Interviewer: What surface of the target does this binder cover?

Designer: It covers a patch of the bacterial ATP synthase beta subunit where helices present hydrophobic side chains, bordered by polar residues and loops bearing aromatic rings. All structures and binding effects here are computed estimates, untested by experiment.

Interviewer: The target sequence is: MGIYPAVDPLDSTSRQLDPNVVGLDHYETARAVQGMLQRYKELRDIIAILGMDELAPEDKLTVARARKIQRFLSQPFHVAEVFTGSAGKYVPLSETIRGFKMIVAGECDHLPEQAFYMVGTIDEAFEKAKKI

The starting design, a 94-residue minibinder, is: SLEEEVSELYEEAQELIEEEDFEEAIEVLEELAEVEAELNREKGKLPLGQLFKMLIIFKNELGDQDDIFKEFAEKLADSGIEYVKEVAEIFLNQ

Structure prediction before any mutation:
Amino acid sequence: MGIYPAVDPLDSTSRQLDPNVVGLDHYETARAVQGMLQRYKELRDIIAILGMDELAPEDKLTVARARKIQRFLSQPFHVAEVFTGSAGKYVPLSETIRGFKMIVAGECDHLPEQAFYMVGTIDEAFEKAKKI
Amino acid sequence: SLEEEVSELYEEAQELIEEEDFEEAIEVLEELAEVEAELNREKGKLPLGQLFKMLIIFKNELGDQDDIFKEFAEKLADSGIEYVKEVAEIFLNQ
């Protein structure tokens, strides 16, 4: 994992929503998602040797959240089917970022991972979970 | 149609990434960015979320090849297409 030490001059504790703060929020979200996927790669090696039950609780949460991220990312590159079956269903960047932020923060920990497959917004995942 | 063209370019880029043909993947993604910008002008919607997801996947598949990813993101940011620049800059450490 390419670890970039947290020497970030833009400290991310801002409570204001100006365009520069929103851009920083997107940046931090992308990094959190990438870090979680990288941590999951590392944990897969441990799981292969010791099994899932041997993970510390924090690592179990990371695995669960990373698997949801993978489902949320796994929009098929058969974009024609997405456009044909869901014509005009383009997701604003802010909604995609909000979805990842919720997963990383643990706000979706109670949802089954299947809820995140083939959805556009995180709200769709919450609705889909009600029907599983 | 532009929507069909987007679909074909996304699929082509994914195949090239899977084959680790990253230089060609970059060229296809640049073309894709142009077509998506045109689609936005027609329909008033941008597939920014999809582009963001693609960049996450691409970065993850590249693993330790940070130089290739950074070069790609910089080319997208310099494309002259504002929405592509916005998404690409999320991934640049600046």
């Amino acid at each position: 994992m390419g670890i970039y030490p947290a020497v970030d001059p833009l400290d991310s504790t801002s409570r204001q929503l100006d365009p520069n703060v929103v851009g920083l929020d997107h940046y931090e979200t992308a990094r959190a998602v990438q870090g979680m996927l990288q941590r999951y790669k590392e944990l897969r090696d441990i799981i292969a040797i010791l099994g899932m039950d041997e993970l510390a609780p924090e690592d179990k949460l990371t695995v669960a959240r990373a698997r949801k991220i993978q489902r949320f990312l796994s929009q098929p590159f058969h974009v024609a089917e997405v456009f044909t079956g869901s014509a005009g269903k383009y997701v604003p960047l802010s909604e995609t970022i909000r979805g990842f932020k919720m997963i990383v923060a643990g706000e979706c920990d109670h949802l089954p991972e299947q809820a995140f497959y083939m959805v556009g917004t995180i709200d769709e995942a919450f609705e889909k979970a009600k029907k599983i | 149609s532009l929507e069909e063209e987007v679909s074909e370019l996304y699929e082509e880029a994914q195949e090239l990434i899977e084959e680790e043909d990253f230089e060609e993947a970059i060229e296809v993604l640049e073309e894709l960015a142009e077509v998506e910008a045109e689609l936005n002008r027609e329909k008033g919607k941008l597939p920014l979320g999809q582009l963001f997801k693609m960049l996450i996947i691409f970065k993850n598949e590249l693993g330790d090849q940070d130089d290739i990813f950074k070069e790609f993101a910089e080319k997208l940011a310099d494309s002259g297409i504002e929405y592509v620049k916005e998404v690409a800059e999320i991934f640049l450490n600046q």

Each step mutates the best design so far, the reference. Suppose N60F and K75R were present. Would this become a poorer binder?

Designer: Yes, it is predicted to be poorer. Binder N60, in helix 3, touches target L37 and hydrogen bonds to target K41, which a phenylalanine side chain cannot do. Binder K75, in helix 4, has no stable contact. The variant has no reliable pose, so neither mutation can be singled out.

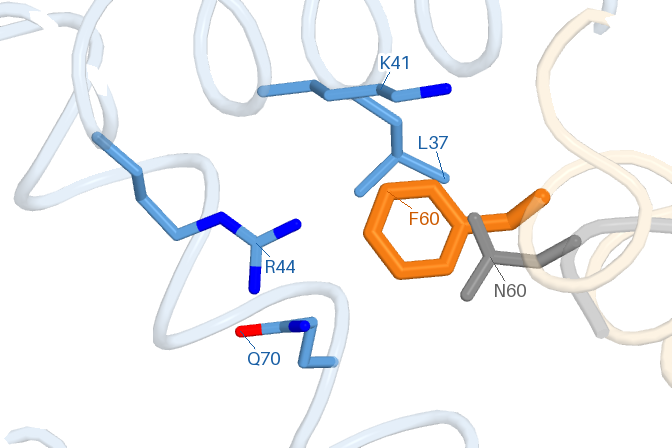
N60F beside target L37, K41, R44 and Q70, with the old side chain gray, the new one orange and target residues blue. Each close-up shows one of several predicted models, with close polar atoms joined by dashes; the discussion ignores those that don't recur across predictions.

Interviewer: Do P47I and I57F leave affinity intact?

Designer: No, predicted affinity drops sharply. The binder's loop residue P47 rests on target Y90, and its I57 on target L73. Losing proline may loosen the loop, or the larger ring may crowd helix 3, but no dependable pose emerges to tell us.

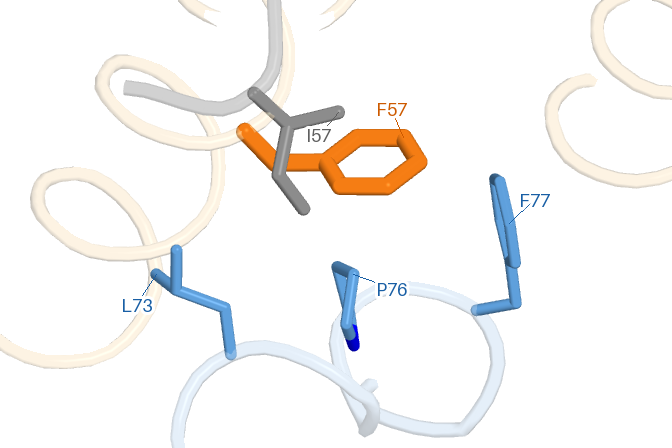
I57F near target L73, P76 and F77.

Interviewer: Would P47L with I56L be a step backward?

Designer: Yes, modelled binding worsens greatly, again without a trustworthy pose. Binder I56 sits among target A30, V33, Q34 and L73. Leucine is equally greasy but branches differently, which could spoil the fit, though the loss of proline may matter instead.

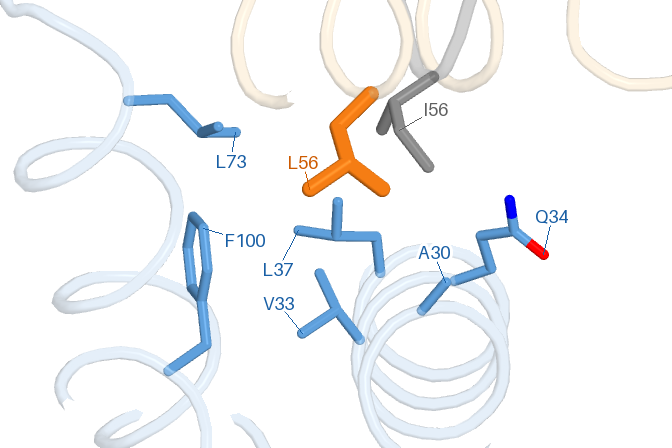
I56L among target A30, V33, Q34, L37, L73 and F100.

Interviewer: What is the expected outcome of S7A and E36Y?

Designer: Much improved binding is predicted. In binder helix 1, S7 touches target V79, whereas A7 meets target A80. In helix 2, E36 has no lasting contact, but Y36 lies against target F83. The pose shifts, bringing binder Q50 onto target V82 and binder E86 onto target V22. More nonpolar surface against this loop plausibly helps, although the credit cannot be divided. Both mutations enter the reference.

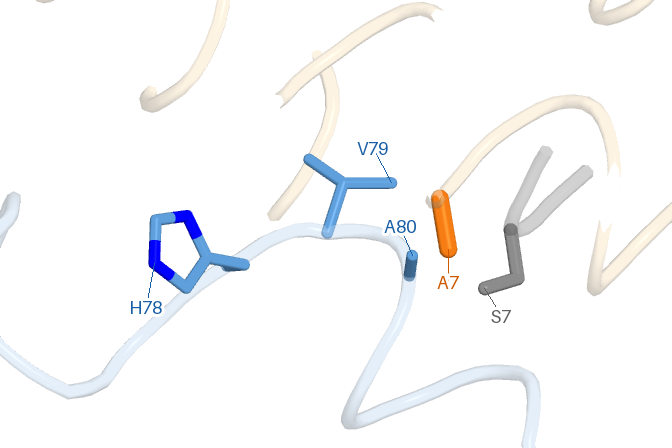
S7A beside target H78, V79 and A80.

Interviewer: Suppose we add G49W. Would the binder be poorer?

Designer: Yes, far poorer in the prediction, with no reliable pose. Binder G49, early in helix 3, makes a backbone-to-backbone hydrogen bond with target V91. Such a close approach probably leaves no room for tryptophan.

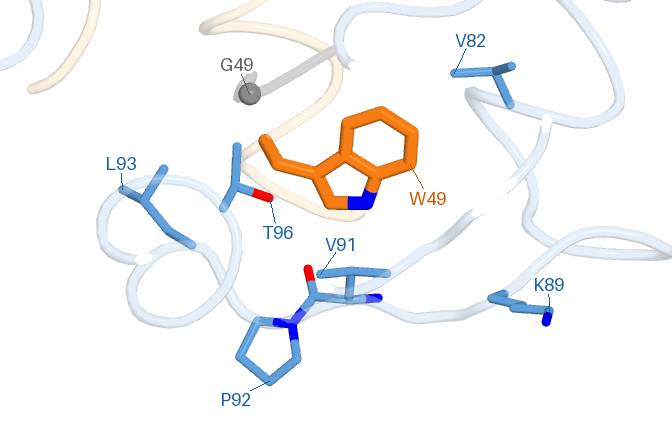
G49W with target V82, K89, V91, P92, L93 and T96.

Interviewer: Does affinity survive K45N and M54F?

Designer: No, computed affinity falls. The binder's loop residue K45 touches target N20, while the shorter asparagine only grazes target Y90. In helix 3, F54 reaches target F77, which M54 does not steadily do. However, binder E86 and I90 both leave target V22, and I90 leaves target Y27. Those losses may outweigh the new aromatic contact.

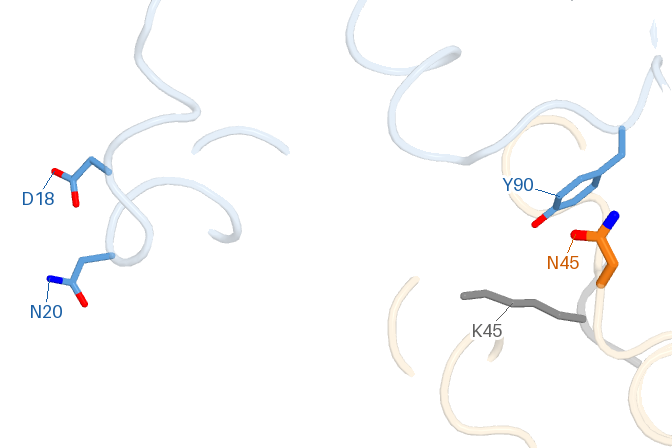
K45N near target D18, N20 and Y90.

Interviewer: Would G63M and F91I set the binder back?

Designer: Yes, predicted binding worsens badly, and the pose becomes uncertain. Binder G63 is a loop residue brushing target K41, and binder F91, in helix 5, covers target A30 and Q34. Methionine might strain the loop, or isoleucine might cover less than the ring.

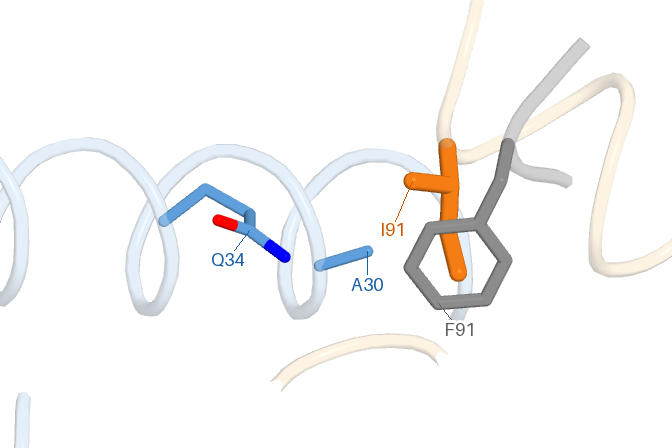
F91I facing target A30 and Q34.

Interviewer: What should we expect from I56F alone?

Designer: Diminished binding is expected. The ring keeps isoleucine's partners and adds target L37. But binder N60 loses that same L37, binder K53 loses target F100, and binder Y36 loses target F83. Despite some gains elsewhere, the extra bulk seems to displace useful neighbors.

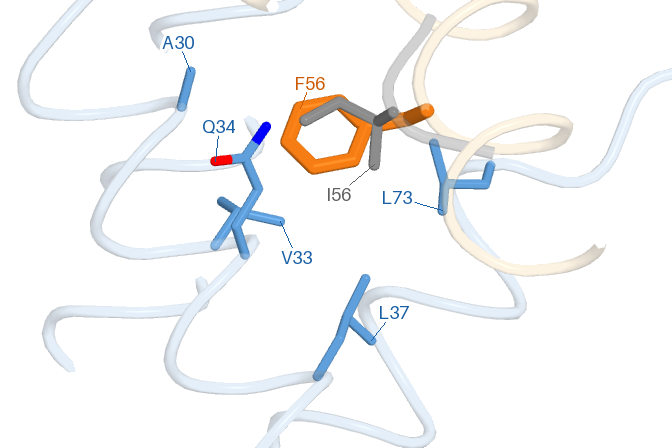
I56F among target A30, V33, Q34, L37 and L73.

Interviewer: Suppose K59N and N60F came together. Would that make a poorer binder?

Designer: No, a better one by prediction. Binder N59 stays against target Q34, as K59 does. F60 gives up the hydrogen bonds to target K41 but lies against both L37 and K41, whose long aliphatic stem can suit a ring. Binder Y10 also gains target F77 and F83. N60F fares differently with K75R in the starting design, so context appears to matter. Both mutations carry forward.

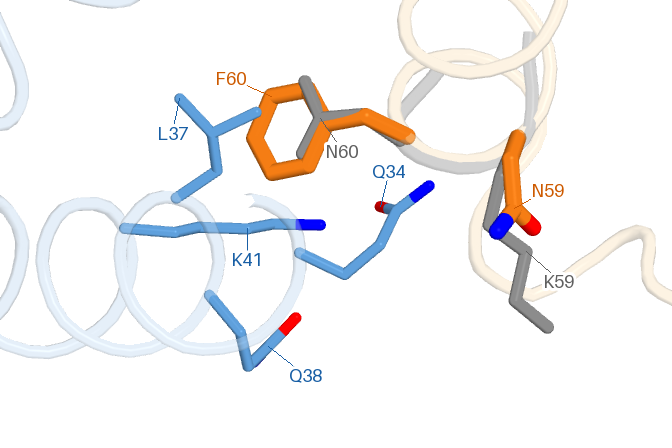
N60F and K59N beside target Q34, L37, Q38 and K41.

Interviewer: Do E3S and Y10S preserve affinity?

Designer: No, modelled affinity declines. Both lie in binder helix 1. Position 3 trades target T84 for F83, while position 10 loses its hold on target F77 and F83. Other binder residues reach this loop, but may not compensate for the missing tyrosine ring.

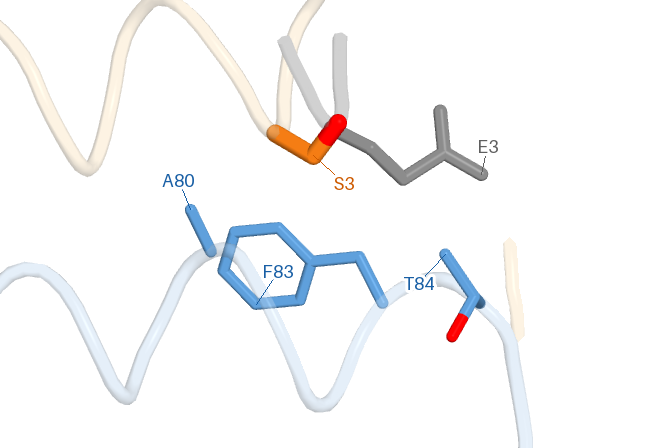
E3S near target A80, F83 and T84.

Interviewer: Would L39E with Q50N be a step backward?

Designer: Yes, a large one in the model. Binder L39, in helix 2, skims target T84, and glutamate finds no steady partner. In helix 3, the shorter N50 meets target Q75 instead of V82. The pose moves, and helix 1 loses contacts with target H78, F83 and T84. Either the added charge or the reduced reach could be responsible.

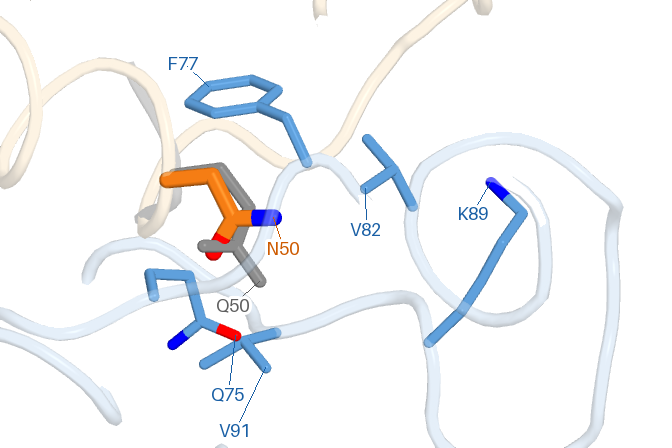
Q50N with target Q75, F77, V82, K89 and V91.

Interviewer: What is the likely result of P47I and F52V?

Designer: Much weaker binding is predicted, with no credible pose. Binder P47 now contacts target F83, T84 and Y90. Binder F52 fills a hydrophobic hollow formed by target A30, L93, I97 and F100, which valine would probably underfill. Proline changes too, so the cause remains unresolved.

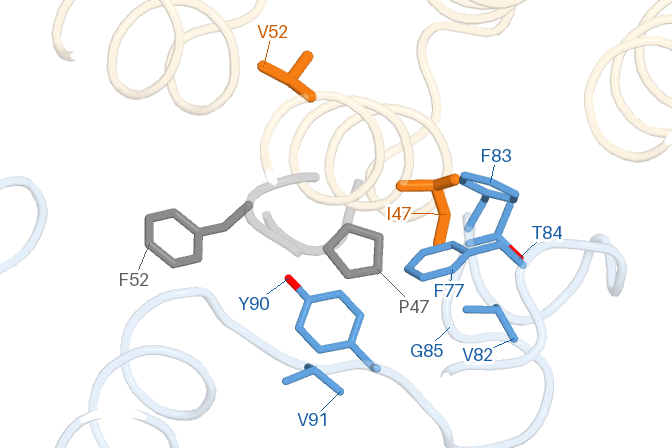
P47I and F52V laid onto the earlier design's pose, with target F77, V82, F83, T84, G85, Y90 and V91 drawn.

Interviewer: Suppose I57T were present. Would the binder be poorer?

Designer: No, it is predicted to be better. Binder I57 leans on target L73 and F77, whereas threonine just brushes L73. The pose shifts: binder E3 leaves target T84 and hydrogen bonds to target Y90, and binder V6 moves from target F83 to F77. The smaller, more polar side chain may let the binder settle more favorably. T57 joins the reference.

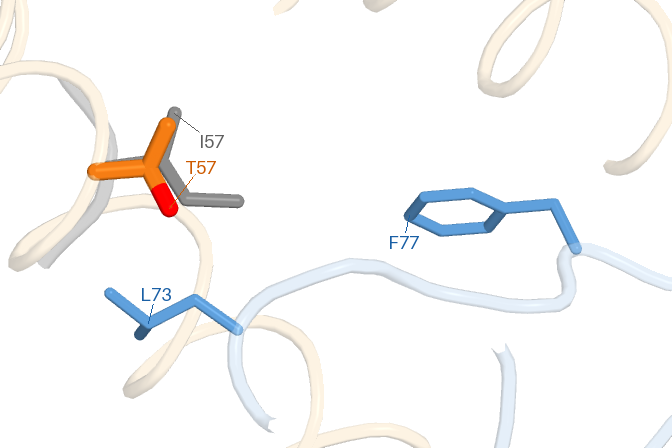
I57T beside target L73 and F77.

Interviewer: Do E3R and F52M leave affinity intact?

Designer: No, predicted affinity drops steeply. Binder E3 sits near the like-charged target E81, so arginine might seem attractive, but it loses the bond to target Y90 and finds no stable replacement. Binder M52 keeps target L93 and adds T96, yet loses A30, I97 and F100. A flexible chain may fill that hollow less well than a ring.

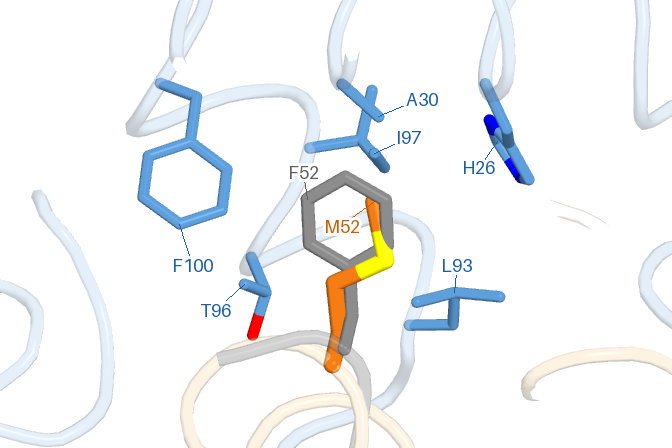
F52M among target H26, A30, L93, T96, I97 and F100.

Interviewer: Would L48R be a setback?

Designer: Yes, computed binding worsens greatly. Binder L48, in helix 3, only grazes target N20, V91 and L93. Arginine presses on L93, while binder E3 loses target Y90 and binder A7 loses target F77. A long, charged side chain beside a hydrophobic residue may unsettle the binder's seating.

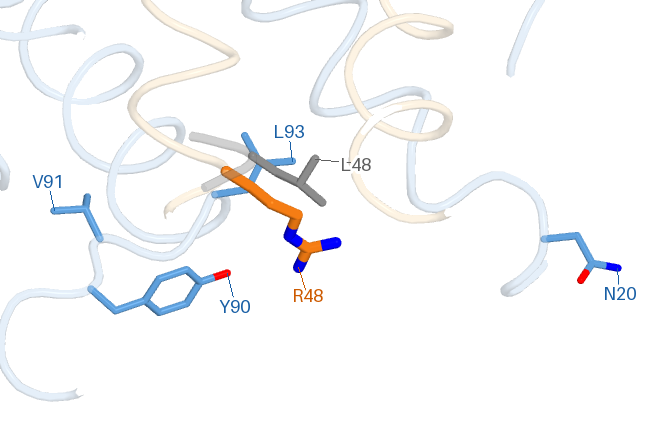
L48R near target N20, Y90, V91 and L93.

Interviewer: What is the expected outcome of L39F and I90G?

Designer: The prediction is greatly diminished binding. Binder F39 loses leucine's faint contact with target Y90. In helix 5, I90 covers target V22 and Y27, but glycine scarcely reaches H26 and Y27, and binder E86 also leaves V22. Glycine removes hydrophobic surface and tends to destabilize helices, making it a plausible but unproven cause.

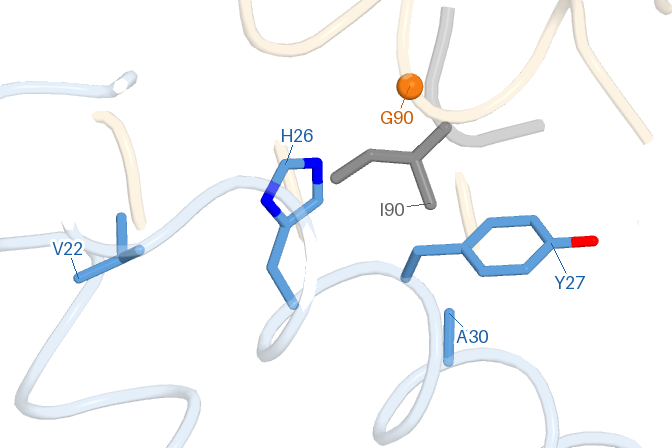
I90G facing target V22, H26, Y27 and A30.

Interviewer: Suppose we introduce P47L and F91Q. Would binding be poorer?

Designer: Yes, far poorer in the model. Binder L47 still touches target Y90. Binder Q91 hydrogen bonds to target Q34 but gives up the ring's packing on A30 and Q34, while binder Q50 and K53 both lose target Q75. The new bond apparently cannot offset the lost packing or a change in loop shape.

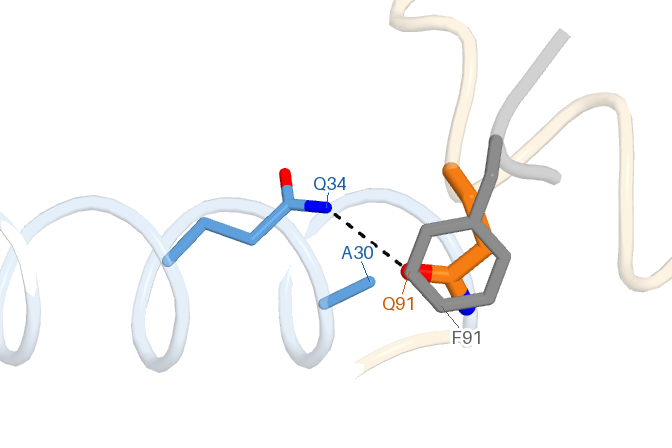
F91Q facing target A30 and Q34.

Interviewer: Do L39Y and L46M leave affinity intact?

Designer: Yes, predicted affinity is about the same. Binder Y39 skims target Y90, as leucine does. In the binder's loop, M46 retains the contact with Y90 and adds a backbone hydrogen bond to target V91, while binder E3 stops packing against Y90. These changes may cancel, and the reference stays.

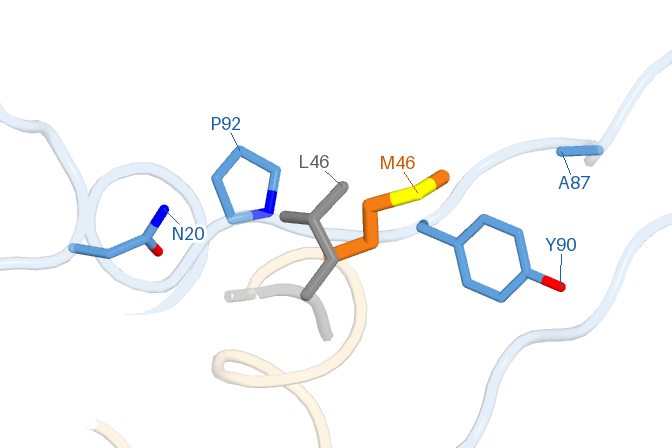
L46M near target N20, A87, Y90 and P92.

Interviewer: Which design comes out best?

Designer: The one carrying S7A, E36Y, I57T, K59N and N60F. It has a confidently modelled interface and is predicted to bind far better than the start.

Its sequence is: SLEEEVAELYEEAQELIEEEDFEEAIEVLEELAEVYAELNREKGKLPLGQLFKMLITFNFELGDQDDIFKEFAEKLADSGIEYVKEVAEIFLNQ

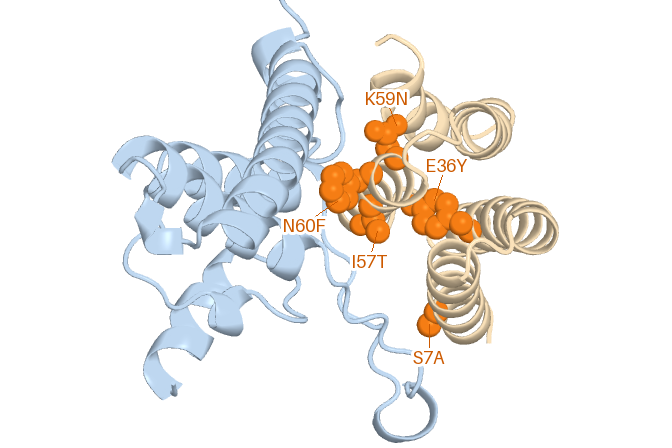
The final complex, with the target pale blue, the binder pale orange and side chains that differ from the start as orange spheres.

Interviewer: So what does this target want from a binder?

Designer: The predictions favor a closely fitted helix 3. Binder G49 allows a backbone bond to target V91, F52 fills the hydrophobic hollow, and I56 fits against target V33 and L73. Binder Q50 and K53 reach the target backbone with long polar side chains. Small T57 is preferred to isoleucine, and N59 with F60 suits target Q34, L37 and K41.

Around that core, the models favor hydrophobic cover: binder V6, A7 and Y10 on target F77, binder L46 and P47 on target Y90, and binder I90 and F91 across target V22, Y27, A30 and Q34. Binder E3 adds a hydrogen bond to target Y90, and binder K45 a salt bridge to target D18.

They argue most directly against tryptophan at binder position 49, phenylalanine at 56 and arginine at 48. Replacing binder P47, F52 or F91, or shrinking Y10 or I90, also looks risky, though that evidence comes only from paired mutations.